Interviewer: What is the target?

Designer: It is N-acylneuraminate cytidylyltransferase from Bacillaceae, an enzyme that activates sialic acid.

Interviewer: Here is the target sequence: MNISIIPARGGSKGLKRKNIINLKDKPLIAYTIEAALQSKIIDKVIVSTDDEEIANVAKKHGAEVPFIRPKELATDTASSIDVVKHAISFLEVEMGLEVDCIVLLQPTSPLRTSSDIDTAVESFFANKATSLQSVSPATVHPYWIKTVINGELIDLVKDTPKYTRRQDLPEAYQLNGAIYICKRELIFKENSLVGSNNIPYIMPADRSVDIDNKTDLKLAEFLINERLGY

And here is the starting design, a 77-residue minibinder: GPTPLEREVHRLILEAYDELKRPDAVEAKVRNEKAGISIIASIEGDGTYLVFIFIRQKGKVISHFARLTEEEILALQ

This is the structural model for those sequences.
């Protein structure tokens, strides 16, 4: 089975109650739940949350919430792998499901669509991949990223060319957090979400907004309205 | 002292630990259907044990998580 897992803890560092604050006219998490439910390939849409209010919102929007996430897995330092392992173990042991492939969908990527999910899953199987990560063109090329050490501006990437025009930069992509796809055995045997055959799903910038603050919400709302023709 | 439920959880954790001593064991799944308890345990690369505890009560399943050292598991005896 292809199982989508939507991790949505109650705590957040930036926006309070981030996963259930409204983006336009719906809770943030609802965009991800709806995209997953509209997928032609996802067999079940599971929300992992430690928070009863988030669980109720998720169920209202059609997701399954068969468990409440243990508090120990909802801390700022909790491992995403342990959260995924917990969900898989519950589905297999308590629900008798055969989990083959996990599609991890972060609620903070509200503009990722069901077509993105389906295309990514199809590519994953067609290439016989062990993992897939969605990416977008880098907003700042790595050769133009610096750090400050002892009051000096230093190239972050070793061997950065000294003088490079934007058009001469090699293609670079950044993880956008929107879609992760993994084989079950990669997670349990290698304790990893990234395998030896790890392929990209390339997304445009206007579907790659990640929600961390109020500015991100405003941008996401603008892009939703553009999509709808407002 | 531990409650009867806690004693059964401890016993099942020790049973899972024993299963993980087998060569090439990656994961152990043990359960007590009458008590409504399921334990899923695995060995991590640092030698600790990842333990998921599912307790079924009145149609609901309560989930617990622990990361235990071997010493902590053996202390459950």
């Amino acid at each position: 089975m292809n199982i989508s897992i939507i991790p949505a803890r109650g705590g957040s560092k930036g926006l309070k109650r981030k996963n259930i604050i409204n983006l336009k006219d719906k809770p943030l998490i609802a965009y991800t739940i709806e995209a997953a439910l509209q997928s032609k390939i996802i067999d079940k849409v599971i929300v992992s949350t430690d928070d009863e209010e988030i669980a109720n919102v998720a169920k209202k929007h059609g997701a399954e919430v068969p468990f409440i996430r243990p508090k120990e897995l909802a801390t700022d330092t909790a491992s995403s792998i342990d959260v995924v392992k917990h969900a898989i173990s519950f589905l297999e042991v308590e629900m008798g499901l055969e989990v083959d492939c996990i599609v991890l969908l972060q609620p903070t990527s509200p503009l990722r669509t069901s077509s993105d999910i389906d295309t990514a899953v199809e590519s994953f199987f067609a290439n016989k991949a062990t993992s897939l990560q969605s990416v977008s063109p880098a907003t700042v090329h790595p050769y133009w990223i610096k750090t400050v050490i002892n009051g000096e501006l230093i190239d972050l990437v070793k061997d950065t060319p000294k003088y490079t025009r934007r058009q001469d930069l090699p293609e670079a992509y950044q993880l956008n957090g929107a879609i992760y796809i993994c084989k079950r055995e990669l997670i349990f045997k290698e304790n990893s979400l990234v395998g030896s055959n790890n392929i990209p799903y390339i997304m445009p910038a206007d579907r790659s907004v990640d929600i961390d603050n109020k500015t991100d919400l405003k941008l996401a709302e603008f892009l939703i309205n553009e999509r709808l023709g407002y | 002292g531990p409650t009867p439920l806690e004693r059964e959880v401890h016993r099942l954790i020790l049973e899972a630990y024993d299963e993980l001593k087998r060569p090439d064991a990656v994961e152990a799944k043990v359960r007590n259907e009458k008590a409504g308890i399921s334990i899923i345990a695995s060995i991590e690369g640092d030698g600790t044990y990842l333990v998921f505890i599912f307790i079924r009560q009145k149609g609901k399943v309560i989930s617990h998580f622990a990361r235990l050292t071997e010493e902590e598991i053996l202390a459950l005896q």

Where do they meet?

Designer: The binder lays a four-stranded sheet against the target helix running through D82, K85, H86, S89, F90, E92, V93 and E94. Nearby are the target's loop residues P70, E72 and L73, and a patch spanning R184 to N191. All the structures and outcomes we discuss are computed predictions, plausible but untested by experiment.

Interviewer: The first round makes L50D and K58D. Binder L50, on strand 3, packs against target D82, while K58 sits in a loop without a lasting contact. What happens?

Designer: Predicted binding is greatly improved, and both changes enter the running best. D50 forms a salt bridge with target K85, despite lying near the like-charged D82. Binder E44 leaves those two residues and hydrogen-bonds through its backbone to target N191. D58 makes no lasting contact, so the new charge pairing is the likelier cause, though neither change is tested alone.

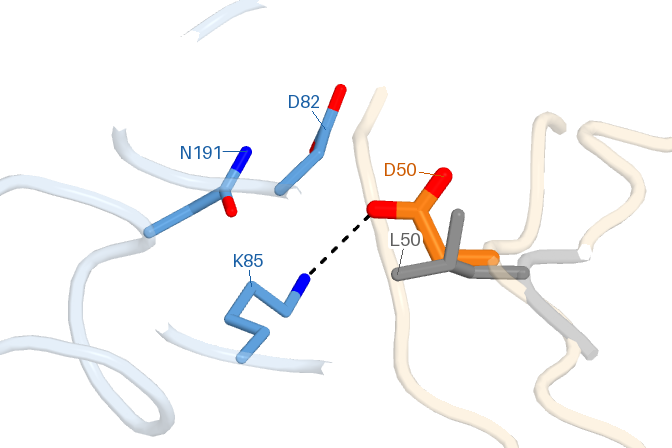
L50D near target D82, K85 and N191, with the old side chain gray, the new one orange and target residues blue. Only one of the repeated predictions is pictured each time, with dashes for its possible hydrogen bonds; a bond that most other predictions lack is treated as absent in the text.

Interviewer: Next is I40A, on strand 2, where the isoleucine rests against target S89 and V93.

Designer: Predicted binding is improved, so A40 joins the running best. Alanine only grazes those residues, but binder F54 now reaches target V93. Removing bulk may let the sheet settle better against the helix.

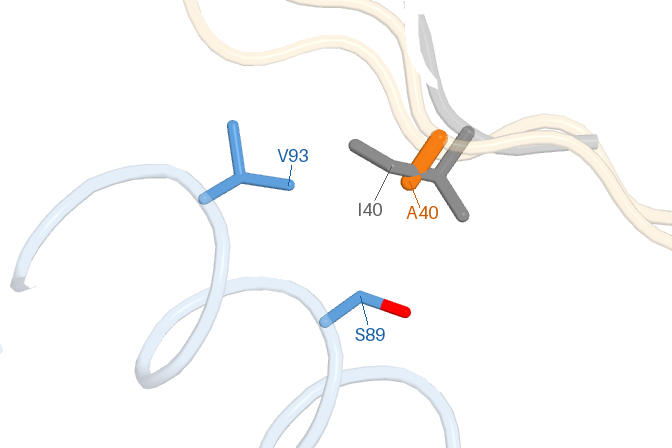
I40A beside target S89 and V93.

Interviewer: What about F52Y with F65Y? Binder F52 lies against target K85 and H86, and F65, on strand 4, against target E72 and L73.

Designer: The pair reduces predicted binding and is dropped. Both rings keep their partners, with Y52 adding target S89 and Y65 adding P70. The contacts don't explain the loss, though a hydroxyl can be costly to bury without a hydrogen-bond partner.

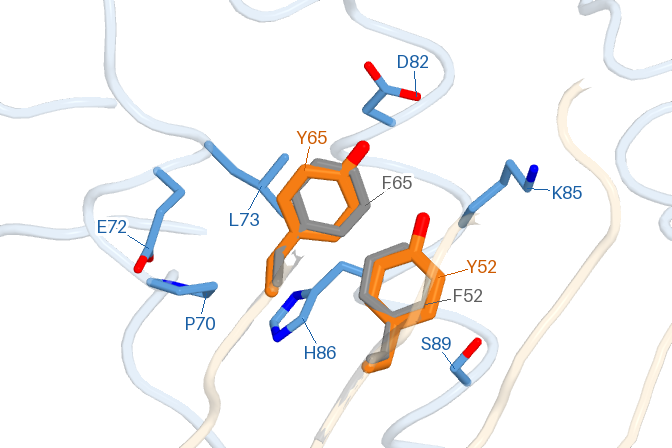
F52Y and F65Y among target P70, E72, L73, K85, H86 and S89.

Interviewer: Then come D50Y and R56K, both on strand 3. The original side chains form salt bridges with target K85 and E94, respectively.

Designer: Predicted binding is greatly reduced, and the running best stands. Y50 packs against target D82 and K85 and hydrogen-bonds to D82, while K56 hardly reaches E94. Both salt bridges disappear, as does binder E44's backbone bond to target N191. Lost charge pairing may be responsible, but this round cannot separate the changes.

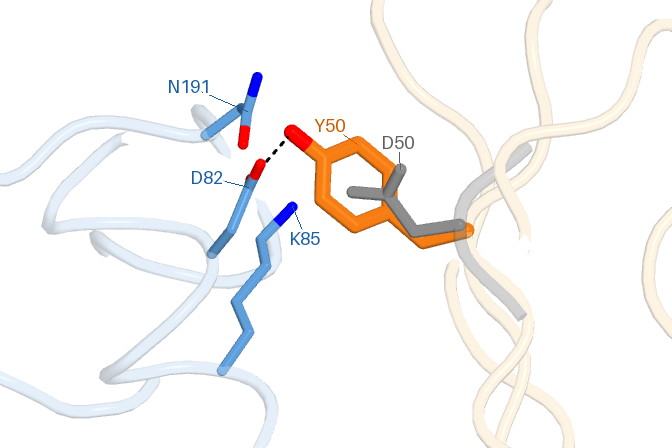
D50Y with target D82, K85 and N191.

Interviewer: How do K29H and A40I fare? Binder K29, on strand 1, pairs with target E92 and touches V93, close to the like-charged R184. A40 just brushes target S89 and V93.

Designer: They greatly reduce predicted binding, so neither stays. H29 keeps V93 but loses the salt bridge, and I40 packs against S89 and V93 again. Isoleucine was already the less favored residue there, so it probably accounts for some of the drop, and the lost charge may add to it.

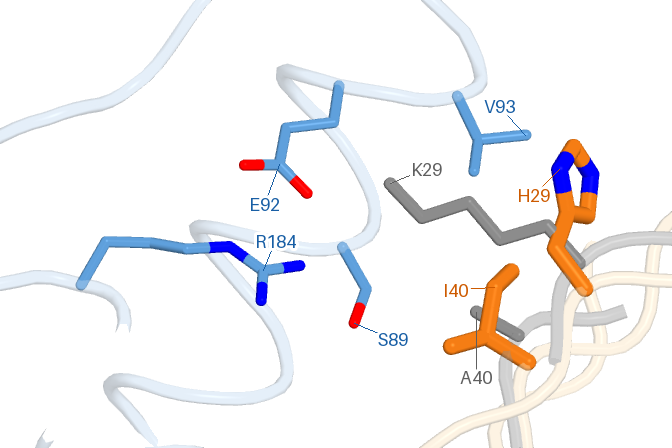
K29H and A40I near target S89, E92, V93 and R184.

Interviewer: Now R31K and V61S. Binder R31, on strand 1, hydrogen-bonds to the backbone of target V93. V61, on strand 4, touches target F90 and E94.

Designer: Predicted binding is essentially unchanged, and the running best stays. K31 preserves the backbone bond and also packs against V93. S61 still touches F90 and hydrogen-bonds to E94. Each replacement seems able to do a similar job.

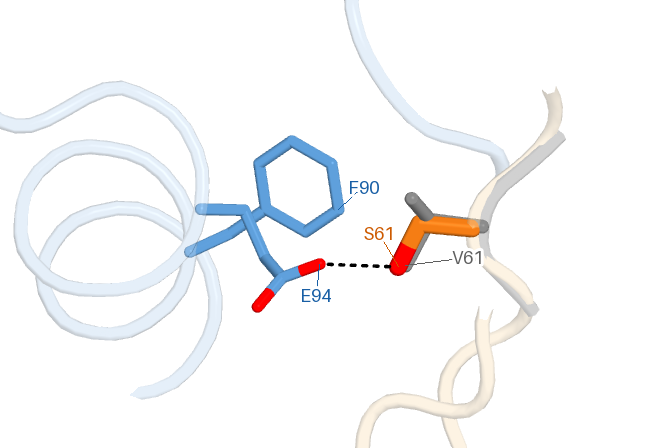
V61S beside target F90 and E94.

Interviewer: The next round makes F52M and F65G, replacing the ring on target K85 and H86 and the ring on target E72 and L73.

Designer: Here predicted binding is greatly reduced, and both are discarded. M52 touches only H86, while G65 offers just a backbone hydrogen bond to E72. A flexible chain and a residue with no side chain probably cannot replace those broad aromatic surfaces, although their shares of the loss are unknown.

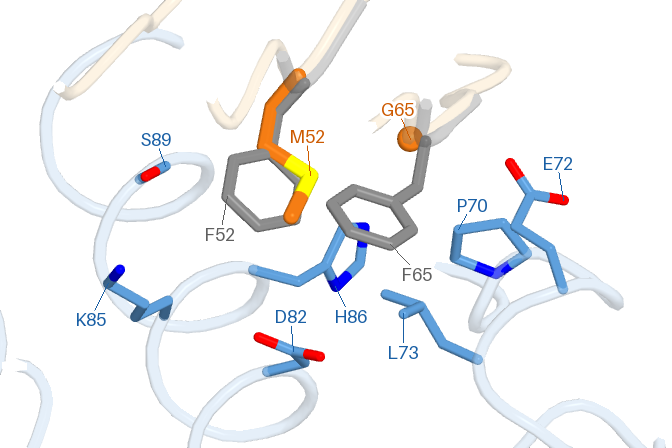
F52M and F65G near target P70, E72, L73, K85 and H86.

Interviewer: And S63A alone? This strand 4 serine touches target P70 and H86 and hydrogen-bonds to the histidine.

Designer: Predicted binding is greatly reduced, so serine stays. A63 retains P70 but loses H86 altogether. Since only a hydroxyl is removed, its hydrogen bond is likely an important anchor.

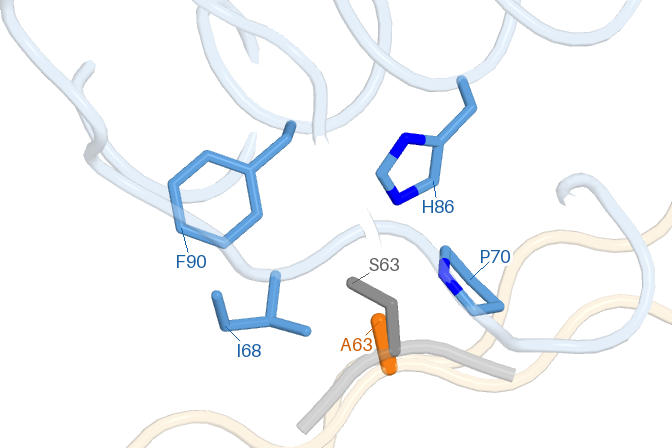
S63A among target I68, P70, H86 and F90.

Interviewer: What does F65Q do, where the binder's ring meets target E72 and L73?

Designer: It reduces predicted binding and is set aside. Q65 holds on to L73 but not E72, and binder E44 loses its backbone bond to target N191. A flexible, polar amide probably covers this loop less well than a ring.

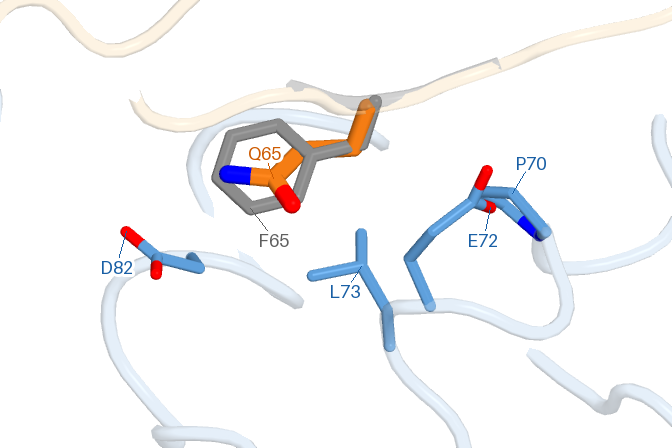
F65Q near target P70, E72, L73 and D82.

Interviewer: Next, F65Y is paired with R67K. On strand 4, F65 rests on target E72 and L73, and R67 forms a salt bridge with target D82.

Designer: Predicted binding is about the same, and neither is adopted. Y65 keeps the packing and adds a hydrogen bond to D82, while K67 maintains the salt bridge. Tyrosine looks acceptable at 65 in this pairing, which casts suspicion on F52Y in the earlier round.

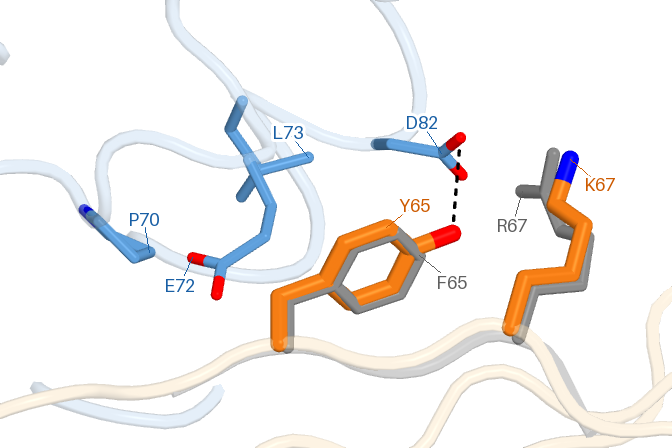
F65Y and R67K with target P70, E72, L73 and D82.

Interviewer: What about S38Y with D50N? Binder S38, on strand 2, hydrogen-bonds to target E94, and D50 pairs with target K85.

Designer: Together they greatly reduce predicted binding, and both are dropped. Y38 packs against target V93 and E94 without the hydrogen bond, and binder F54 loses touch with E94. N50 hydrogen-bonds to target D82 but gives up the salt bridge. As with D50Y, binder E44 loses its backbone bond to target N191. That suggests the charge at 50 matters, though crowding by Y38 could also contribute.

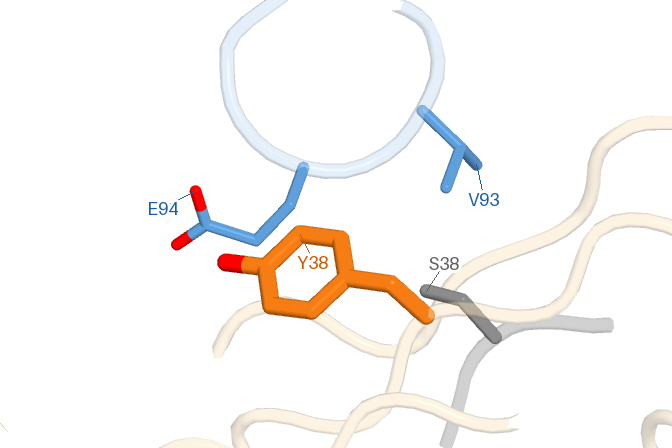
S38Y beside target V93 and E94.

Interviewer: Then I43M and R67K. Binder I43, on strand 2, only skims target K85, while R67 pairs with target D82.

Designer: Predicted binding is effectively unchanged, leaving the running best in place. M43 grazes target K85 and F188, and K67 keeps the salt bridge. Position 43 seems too peripheral to matter much.

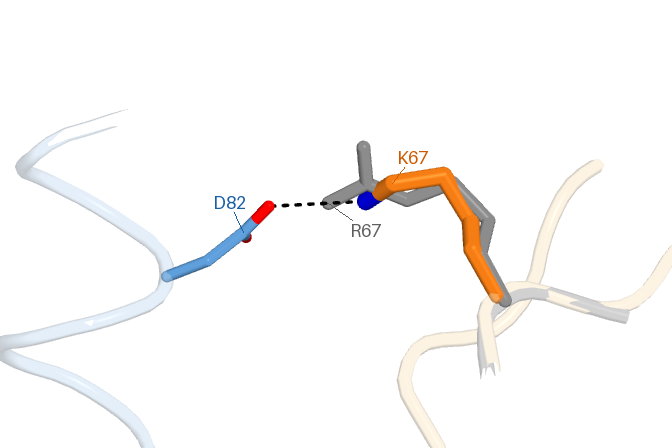
R67K beside target D82.

Interviewer: And I43V, shortening that same side chain with its faint contact to target K85?

Designer: Predicted binding is again about unchanged, so I43 remains. V43 hydrogen-bonds to target N191 through its backbone, which fits the idea that the side chain contributes little.

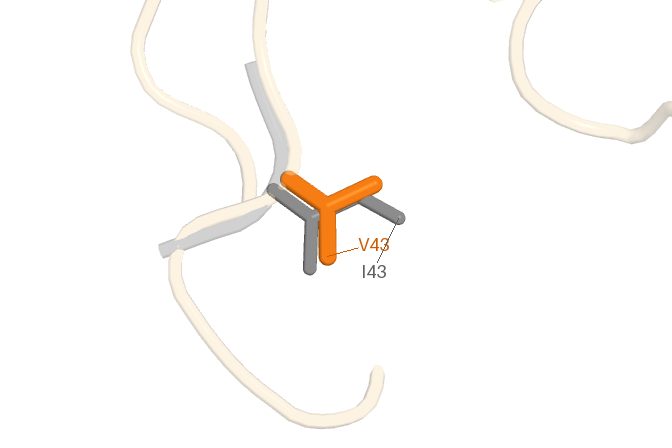
I43V, with no target residue close enough to be drawn.

Interviewer: How about R56M, where the binder's arginine forms a salt bridge with target E94?

Designer: It leaves predicted binding roughly unchanged and is not carried forward. M56 has no persistent target contact, so that salt bridge appears dispensable. This points toward D50Y as the more damaging change when it came with R56K.

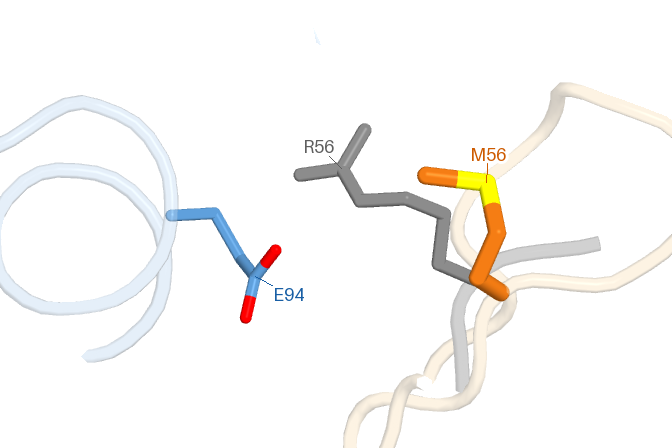
R56M near target E94.

Interviewer: Now R67K by itself, at the salt bridge with target D82.

Designer: Predicted binding is essentially unchanged, and arginine stays. K67 makes the same salt bridge, so either positive side chain seems to serve.

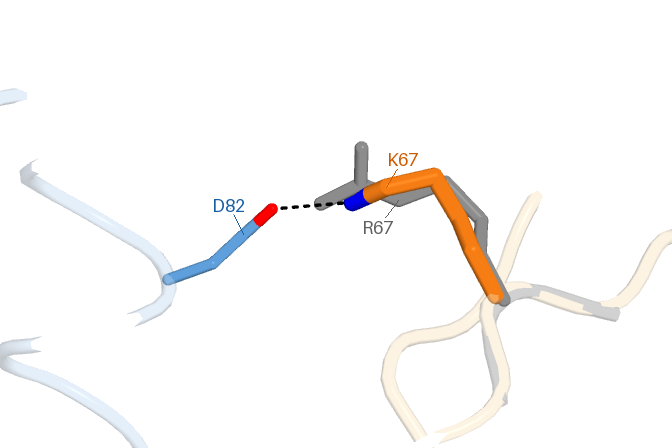
R67K next to target D82.

Interviewer: Which design comes out best overall?

Designer: The one from the second round, carrying L50D, K58D and I40A. Its predicted binding is greatly improved over the start, and its interface is modelled with confidence.

Its sequence is: GPTPLEREVHRLILEAYDELKRPDAVEAKVRNEKAGISIAASIEGDGTYDVFIFIRQDGKVISHFARLTEEEILALQ

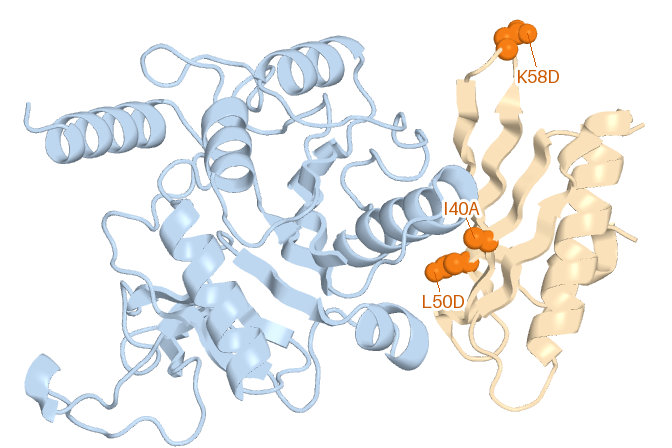
The final complex, with the target pale blue, the binder pale orange and side chains that differ from the start as orange spheres.

Interviewer: So what does this target want from a binder?

Designer: The predictions favor a sheet that fits closely against the helix. The clearest evidence supports serine at binder position 63 to hydrogen-bond with target H86, a small residue at 40 opposite target S89 and V93, and an aromatic ring at 65 over target E72 and L73.

Combined changes also suggest keeping aspartate at 50 for target K85, phenylalanine at 52 for target K85 and H86, lysine at 29 for target E92, and serine at 38 for target E94. Binder F54 spans the helix from H86 to E94, but is never varied. Position 67 accepts arginine or lysine opposite target D82, while 43 and 56 look tolerant, as do 31 and 61 when changed together.

The predictions argue against bulk at 40, losing the hydroxyl at 63 or the ring at 65, and probably against neutralizing 50. They favor fit and well-placed polar partners over simply touching more of the target.